The target is the zinc-dependent sulfurtransferase SufU from Cyanobacteriota.

Target sequence: MPLDNLRTLYQQVILERYKKPRHRGITEPVHRHQRGHNPSCGDTIDLTVQLNEAGDSIEDVKFEGEGCAIAMSSADLMADAARGKTISEALEMVQQFQKMMKGEAEFPKEQRKLNVMQGVAQFPVRIKCATLTWHTLRAALEQTESEFISNEETS

Starting minibinder sequence: PSREEMYALIVRKMYEILEDFYGDRADAAFRSPEFAAALRRFKRRVEGLDDNDPAFKAAFNDFIREVYRIVLQ

This is the structural model for those sequences.
Amino acid sequence: MPLDNLRTLYQQVILERYKKPRHRGITEPVHRHQRGHNPSCGDTIDLTVQLNEAGDSIEDVKFEGEGCAIAMSSADLMADAARGKTISEALEMVQQFQKMMKGEAEFPKEQRKLNVMQGVAQFPVRIKCATLTWHTLRAALEQTESEFISNEETS
Amino acid sequence: PSREEMYALIVRKMYEILEDFYGDRADAAFRSPEFAAALRRFKRRVEGLDDNDPAFKAAFNDFIREVYRIVLQ
Repeated sequence: MPLDNLRTLYQQVILERYKKPRHRGITEPVHRHQRGHNPSCGDTIDLTVQLNEAGDSIEDVKFEGEGCAIAMSSADLMADAARGKTISEALEMVQQFQKMMKGEAEFPKEQRKLNVMQGVAQFPVRIKCATLTWHTLRAALEQTESEFISNEETS
Repeated sequence: PSREEMYALIVRKMYEILEDFYGDRADAAFRSPEFAAALRRFKRRVEGLDDNDPAFKAAFNDFIREVYRIVLQ
């Protein structure tokens, strides 16, 4: 089907986000900090989150780290999508992304930028790259401060 | 679906993806004479080719890269 050929377009977008991330850095202030690590390929993410005054919504997300194009672009896309969401909505997005990596879901129109990553589901060894930042976000949002996680457990 | 319906579907899907990421730059690119010319070249290259033909896939990938360049210029 011709739409399978759009994979090249998705790859161009992923590569551009890898080369020119929008959300690399550290939030000011930092309300949550979480490190994530993918021992299979060595990807690392340092995630910082700024919450609103009430502590129930995300004002900003930024990341530092190093890794493959899929891990870094997933972090940038996740940071973009999570800004402005409640913690509950962001945790639902984590679950939705994990379902997409299993081939069981896709994001609705309002969040369809994230669907650029759906082709990764066809490459099991790359799924951990794409999900690392999402596991890291969940850990940051569900924890008290200063926890670190490893992506040894796949979703 | 006719060949023209297939081209329209391709263009619509490319536009949706690129507009989501690049906004007004995608709008400008898809209205440009450069895009119109790129689409005409793609149609000529794939005239008579089945959409599973490796030559079709090669032409489509070249079309995608050309459109992407127009969006980012």

All structures and binding outcomes described here are computational predictions, not measurements.

In the first step, the I10M+I17V+F21R variant is predicted to perform far worse than the starting design. Binder I10 originally rests on target P2, I17 on target L9 and Y10, and F21 among target V13, L77, K113 and V116. The variant cannot be placed reliably. A charged arginine probably suits that largely nonpolar patch poorly, although either accompanying swap could contribute.

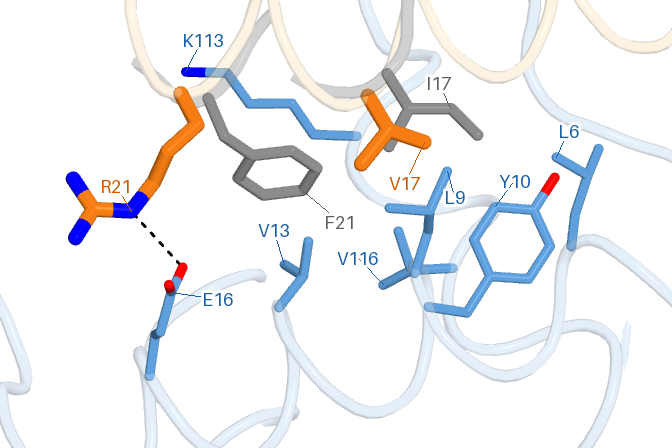
F21R and I17V near target L9, Y10, V13, K113 and V116, with old side chains in gray, new ones in orange and target residues in blue. Here and below, any dashes link polar atoms that lie close in one sampled model; the discussion ignores those that don't recur across predictions.

If the binder undergoes Y22W+D51L+N61T, its complex is expected to form less readily. Tryptophan lies against target E16 without the tyrosine's hydrogen bond, and the shorter threonine only grazes target T8, to which asparagine was hydrogen bonded. Loop residue 51 still meets target P2, but binder M6 and M14 lose their contacts. The missing hydrogen bonds are a plausible cost.

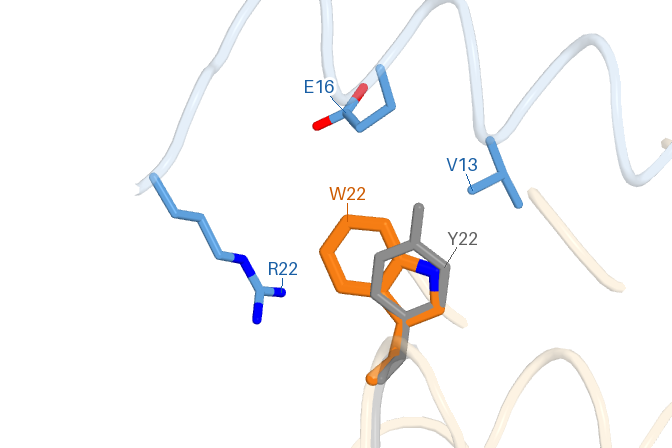
Y22W beside target V13, E16 and R22.

The predicted affinity of D20Y+F60V comes out far behind that of the best design so far, still the starting one. Binder D20 forms a salt bridge with target R112 and a backbone hydrogen bond to K113, while F60, in helix 4, covers target P2 and N5. No dependable pose remains, perhaps because tyrosine lacks the negative charge and valine the ring's reach.

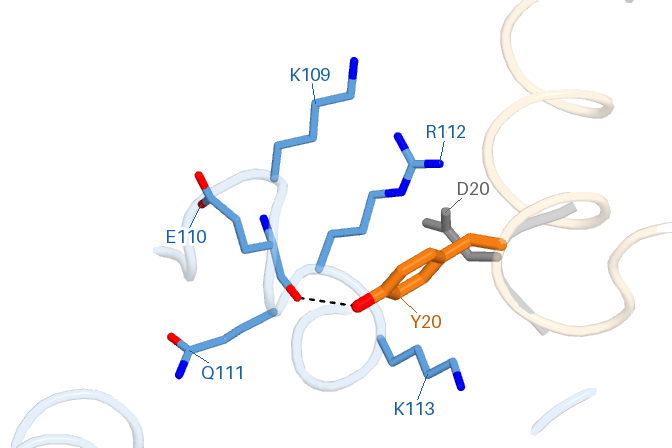
D20Y beside target R112 and K113.

On this prediction, L9F+K13L would make binding much weaker. Both binder positions lie in helix 1 and face the target's N-terminus, L9 touching target L3 and K13 touching target L3 and L6. The variant has no convincing placement. Since both new side chains are hydrophobic, shape may matter more here than added nonpolar character.

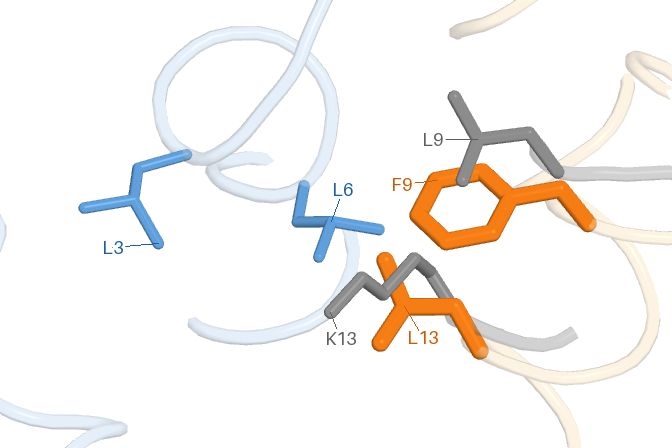
K13L and L9F near target L3 and L6.

With K13R+Y22W+K57A, the computed affinity falls. Arginine keeps the lysine's contacts with target L3 and L6, and binder position 57 stays only marginally in touch with target N5. Tryptophan reaches target V13 as well as E16 but again makes no hydrogen bond, suggesting that a larger ring may not compensate for the tyrosine hydroxyl.

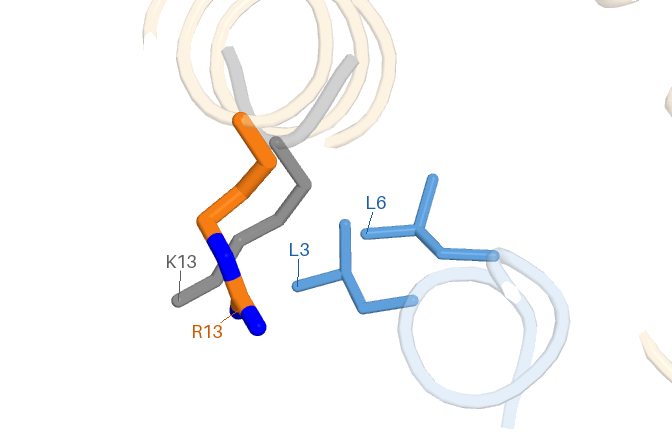
K13R beside target L3 and L6.

For E16M+F21G+Y22K, the predicted outcome is a large loss of affinity, with no trustworthy pose. Binder E16 only brushes target R112, so the other swaps are likelier causes. Glycine removes the ring lying against target V13, L77 and V116 and tends to destabilize helices, while lysine replaces the tyrosine bonded to target E16.

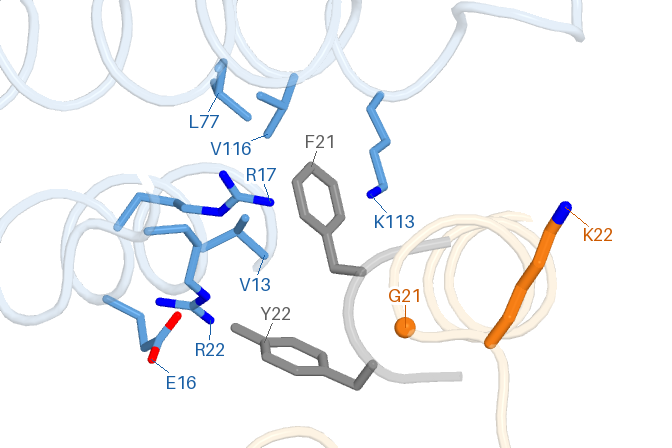
F21G and Y22K, laid onto the earlier design's pose, near target V13, E16, L77, K113 and V116.

Against the target, the F21N+K57Q variant is modelled to perform worse than the best design so far. Asparagine keeps target V13 and gains a hydrogen bond to R17 and a backbone one to R22, but gives up L77, K113 and V116. Glutamine settles against target N5, while binder L9 and N61 lose packing. The new polar bonds apparently do not repay the lost nonpolar contact.

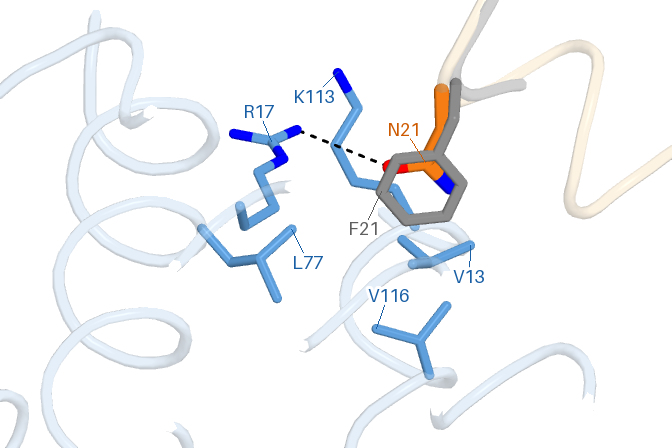
F21N near target V13, R17, L77, K113 and V116.

If the binder takes M14V+F60E, the complex is predicted to form less readily. Valine scarcely reaches target L9, on which methionine rested, and glutamate keeps target N5 but not P2. Binder M6 and D51 also leave that proline. Smaller or charged side chains seem to cover this end of the target less well.

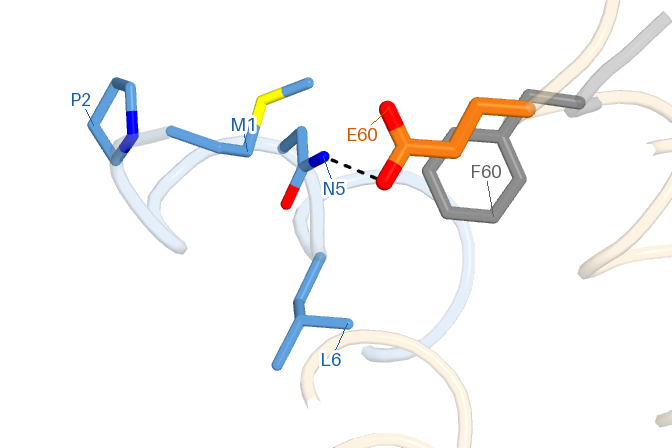
F60E near target P2, N5 and L6.

Set against the best design so far, the computed affinity of E16D+L18A+Y22F comes out far behind, and the pose is unresolved. Alanine trims the binder leucine that meets target L9, phenylalanine lacks the hydroxyl that bonds to target E16, and aspartate shortens a side chain already barely reaching target R112. Their effects cannot be separated.

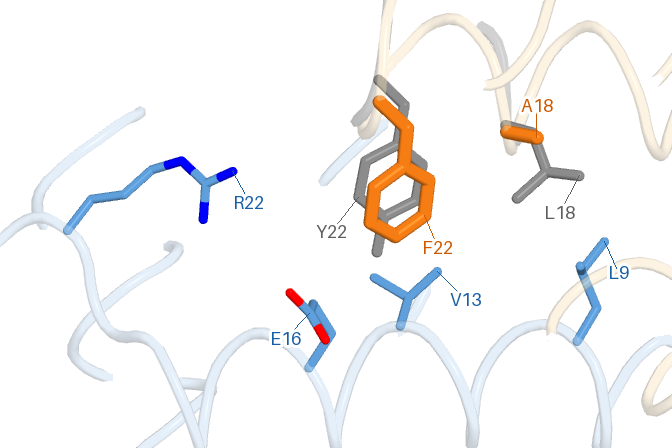
Y22F and L18A near target L9, V13 and E16.

By the same kind of prediction, I17R+L18F+F21Y would greatly weaken binding. No reliable complex emerges. The original binder residues form a nonpolar strip over target L9, Y10, V13 and V116. The swaps add a charge, a bulkier ring and a hydroxyl to that strip, any of which might disturb a close fit.

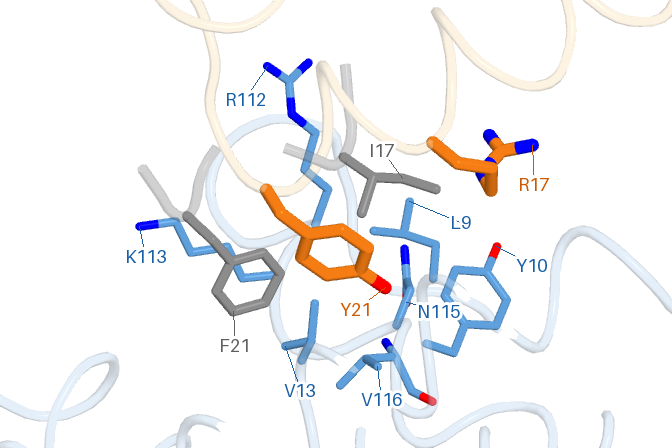
F21Y and I17R near target L9, Y10, V13 and V116.

With D20E+D51W+F60T, the modelled affinity falls sharply. Glutamate preserves the salt bridge to target R112 and lies against K113, though the backbone hydrogen bond disappears. Tryptophan finds no stable partner and threonine retains only target N5, so both positions release target P2. Keeping the charge pair is evidently not enough.

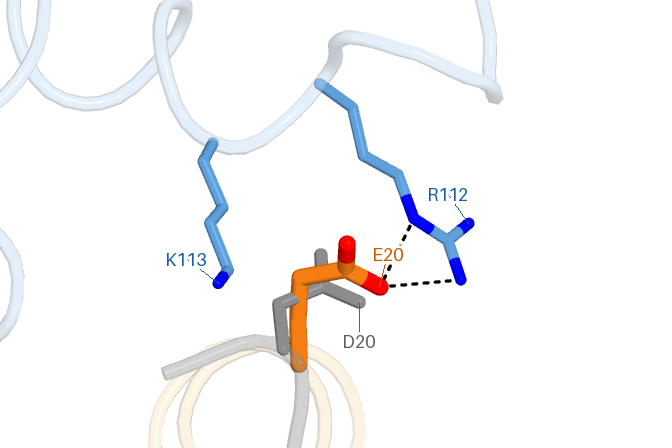
D20E beside target R112 and K113.

The predicted result of E16M+L18Y is a large loss of affinity, and the variant lacks a credible pose. Methionine replaces a binder glutamate at the edge of target R112, and tyrosine replaces the leucine on target L9. A large ring with a polar tip may not fit there, though the methionine could share responsibility.

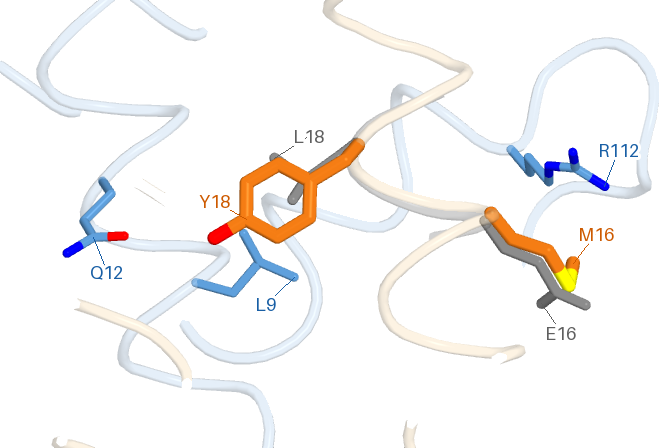
L18Y and E16M near target L9, Q12 and R112.

The L18H+F56Y+Y68P variant is expected to perform far worse than the best design so far, and its placement is uncertain. Histidine brings polarity to the contact with target L9, while binder F56 has no consistent partner to lose. Proline removes the packing of binder Y68 on target Q12 and its hydrogen bond to that residue's backbone, and may also distort helix 4.

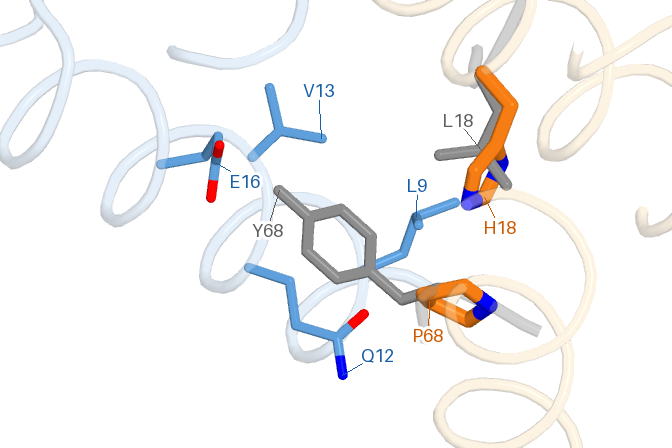
Y68P and L18H near target L9, Q12, V13 and E16.

If the binder undergoes E16Q+R65Y, its complex is predicted to form more readily. Where glutamate hardly met target R112, glutamine packs against it and forms a hydrogen bond. Where arginine skimmed target T8, tyrosine spreads its ring across T8 and Q12. Binder K57 also gains a backbone hydrogen bond to target N5. Turning marginal contacts into firm ones probably explains the gain, and both swaps are carried forward.

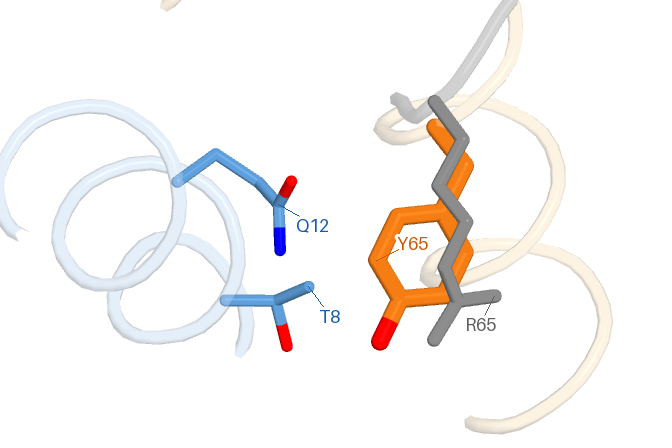
R65Y beside target T8 and Q12.

The computed affinity of K13R+K57Q comes out behind that of this new best design. Arginine touches target L3 in addition to L6, but glutamine merely rests on target N5, without the hydrogen bond. Binder L9 loses target L3, and binder F56 and F60 lose target P2, which may outweigh the arginine's extra reach.

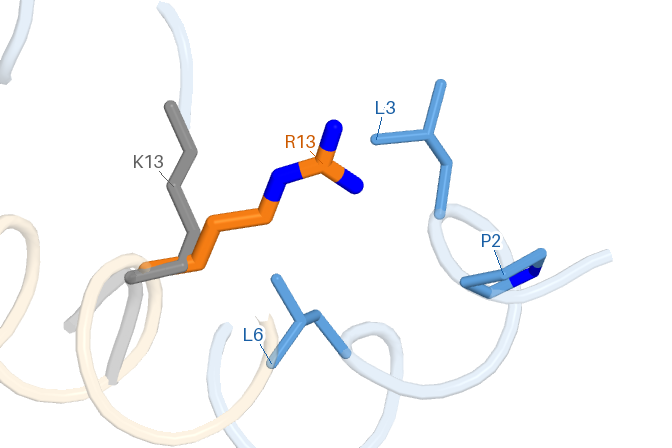
K13R near target P2, L3 and L6.

On this prediction, P1M+I10L+N61D would make binding weaker. Binder position 1 stays clear of the target, leucine meets target P2 more fully than isoleucine did, and aspartate preserves both the hydrogen bond and the packing at target T8. These contacts do not explain the decline, although binder M6, L9 and D51 all lose their hold on the target's N-terminus.

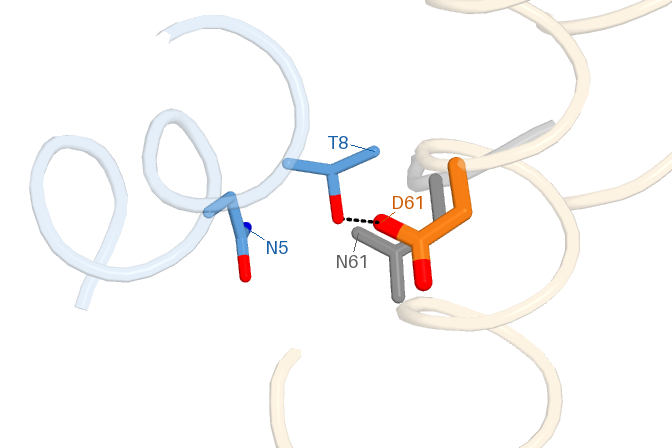
N61D beside target N5 and T8.

With N61R+Y65R+Y68L, the predicted affinity drops. Binder position 61 keeps its packing on target T8 but not its hydrogen bond, and the restored arginine at 65 only grazes target Q12. Leucine stays on Q12 without the backbone bond, and binder L72 now reaches target E16. The weakened hold around T8 is a likely cause, along with contacts lost at target P2 and N5.

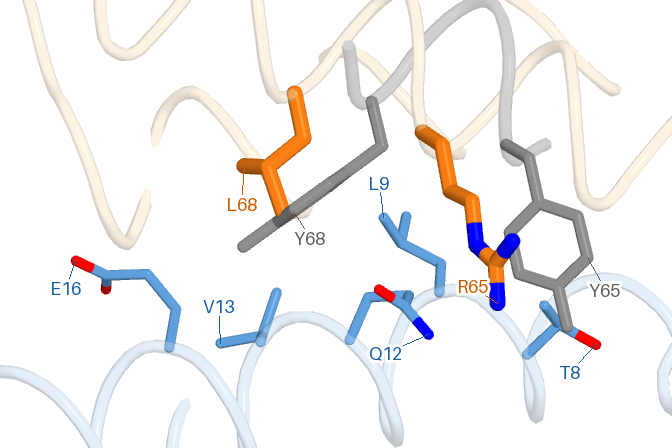
Y68L and Y65R near target T8, Q12 and E16.

For M6L+L9E, the predicted outcome is little or no change in affinity, and neither swap is kept. Leucine takes over the methionine's contact with target P2, and glutamate still lies against target L3. Binder position 9 may be exposed enough for the carbon stem to pack while the charge remains in water.

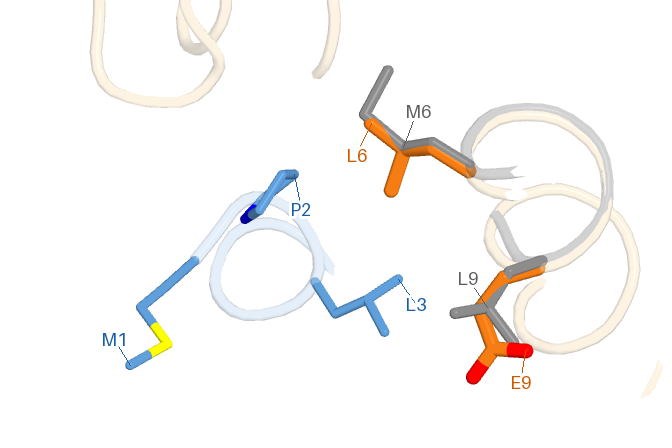
M6L and L9E near target M1, P2 and L3.

Against the target, the L9E+D62V+Y68V variant is predicted to perform better than the best design so far, and all three swaps are kept. Binder position 9 shifts from target L3 to M1, and position 62 has no lasting contact before or after. V68 packs on target Q12 without the tyrosine's hydrogen bond, while binder Y22 and L72 gain packing on target E16. Binder K57 loses its bond to target N5, and F60 leaves P2. A smaller residue at 68 may let the helices settle closer, but leucine there also brings L72 into contact in a variant that fares worse, so no single swap can be credited.

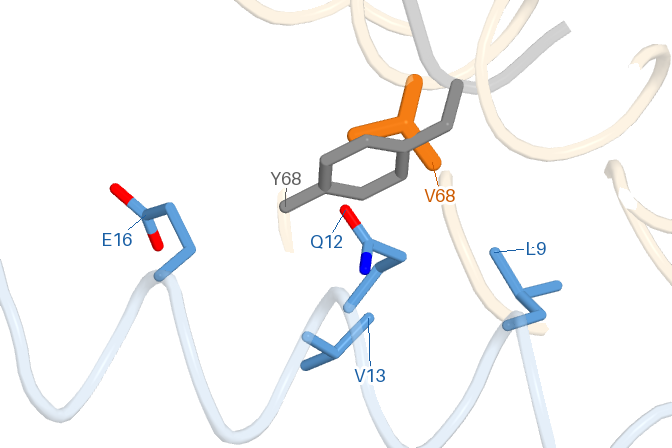
Y68V near target L9, Q12, V13 and E16.

The best design overall therefore carries L9E+E16Q+D62V+R65Y+Y68V. It has a confidently modelled interface and is predicted to bind far better than the starting design.

Final sequence: PSREEMYAEIVRKMYQILEDFYGDRADAAFRSPEFAAALRRFKRRVEGLDDNDPAFKAAFNVFIYEVVRIVLQ

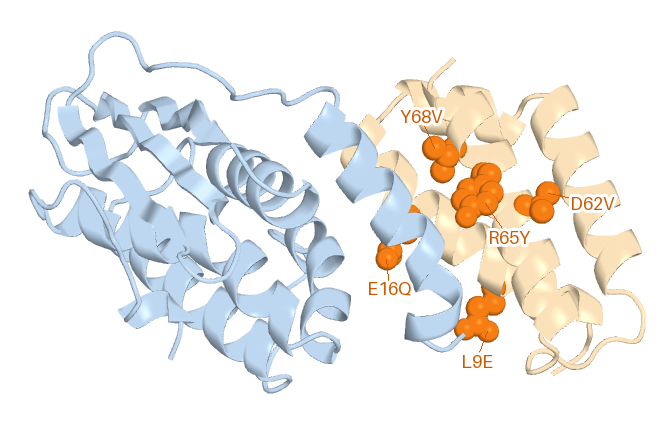
The whole final complex, with the target in pale blue, the binder in pale orange and side chains that differ from the start as orange spheres.

The predictions favor a binder that lays helices 1 and 4 along the target helix running from N5 to R17, though the combined swaps make each positional preference an inference. The center calls for well-fitted nonpolar side chains: binder M14, I17, L18 and I64 around target L9, and F21 against target V13, L77 and V116. Around it, the favored polar partners are binder D20 and Q16 for target R112, Y22 for target E16, and N61 for target T8. Helix 4 also does well with aromatic rings at 60 and 65, covering target N5, T8 and Q12, and accepts a small valine at 68. Binder positions 6 and 9 appear more tolerant, while lysine remains the favored residue at 13.

The changes to avoid, on these predictions, are charged, polar or much smaller residues in the nonpolar center, larger rings at binder position 18, loss of the hydroxyl at 22 or the ring at 60, and proline within helix 4. The more promising course is to preserve the center and improve the fit at its edges.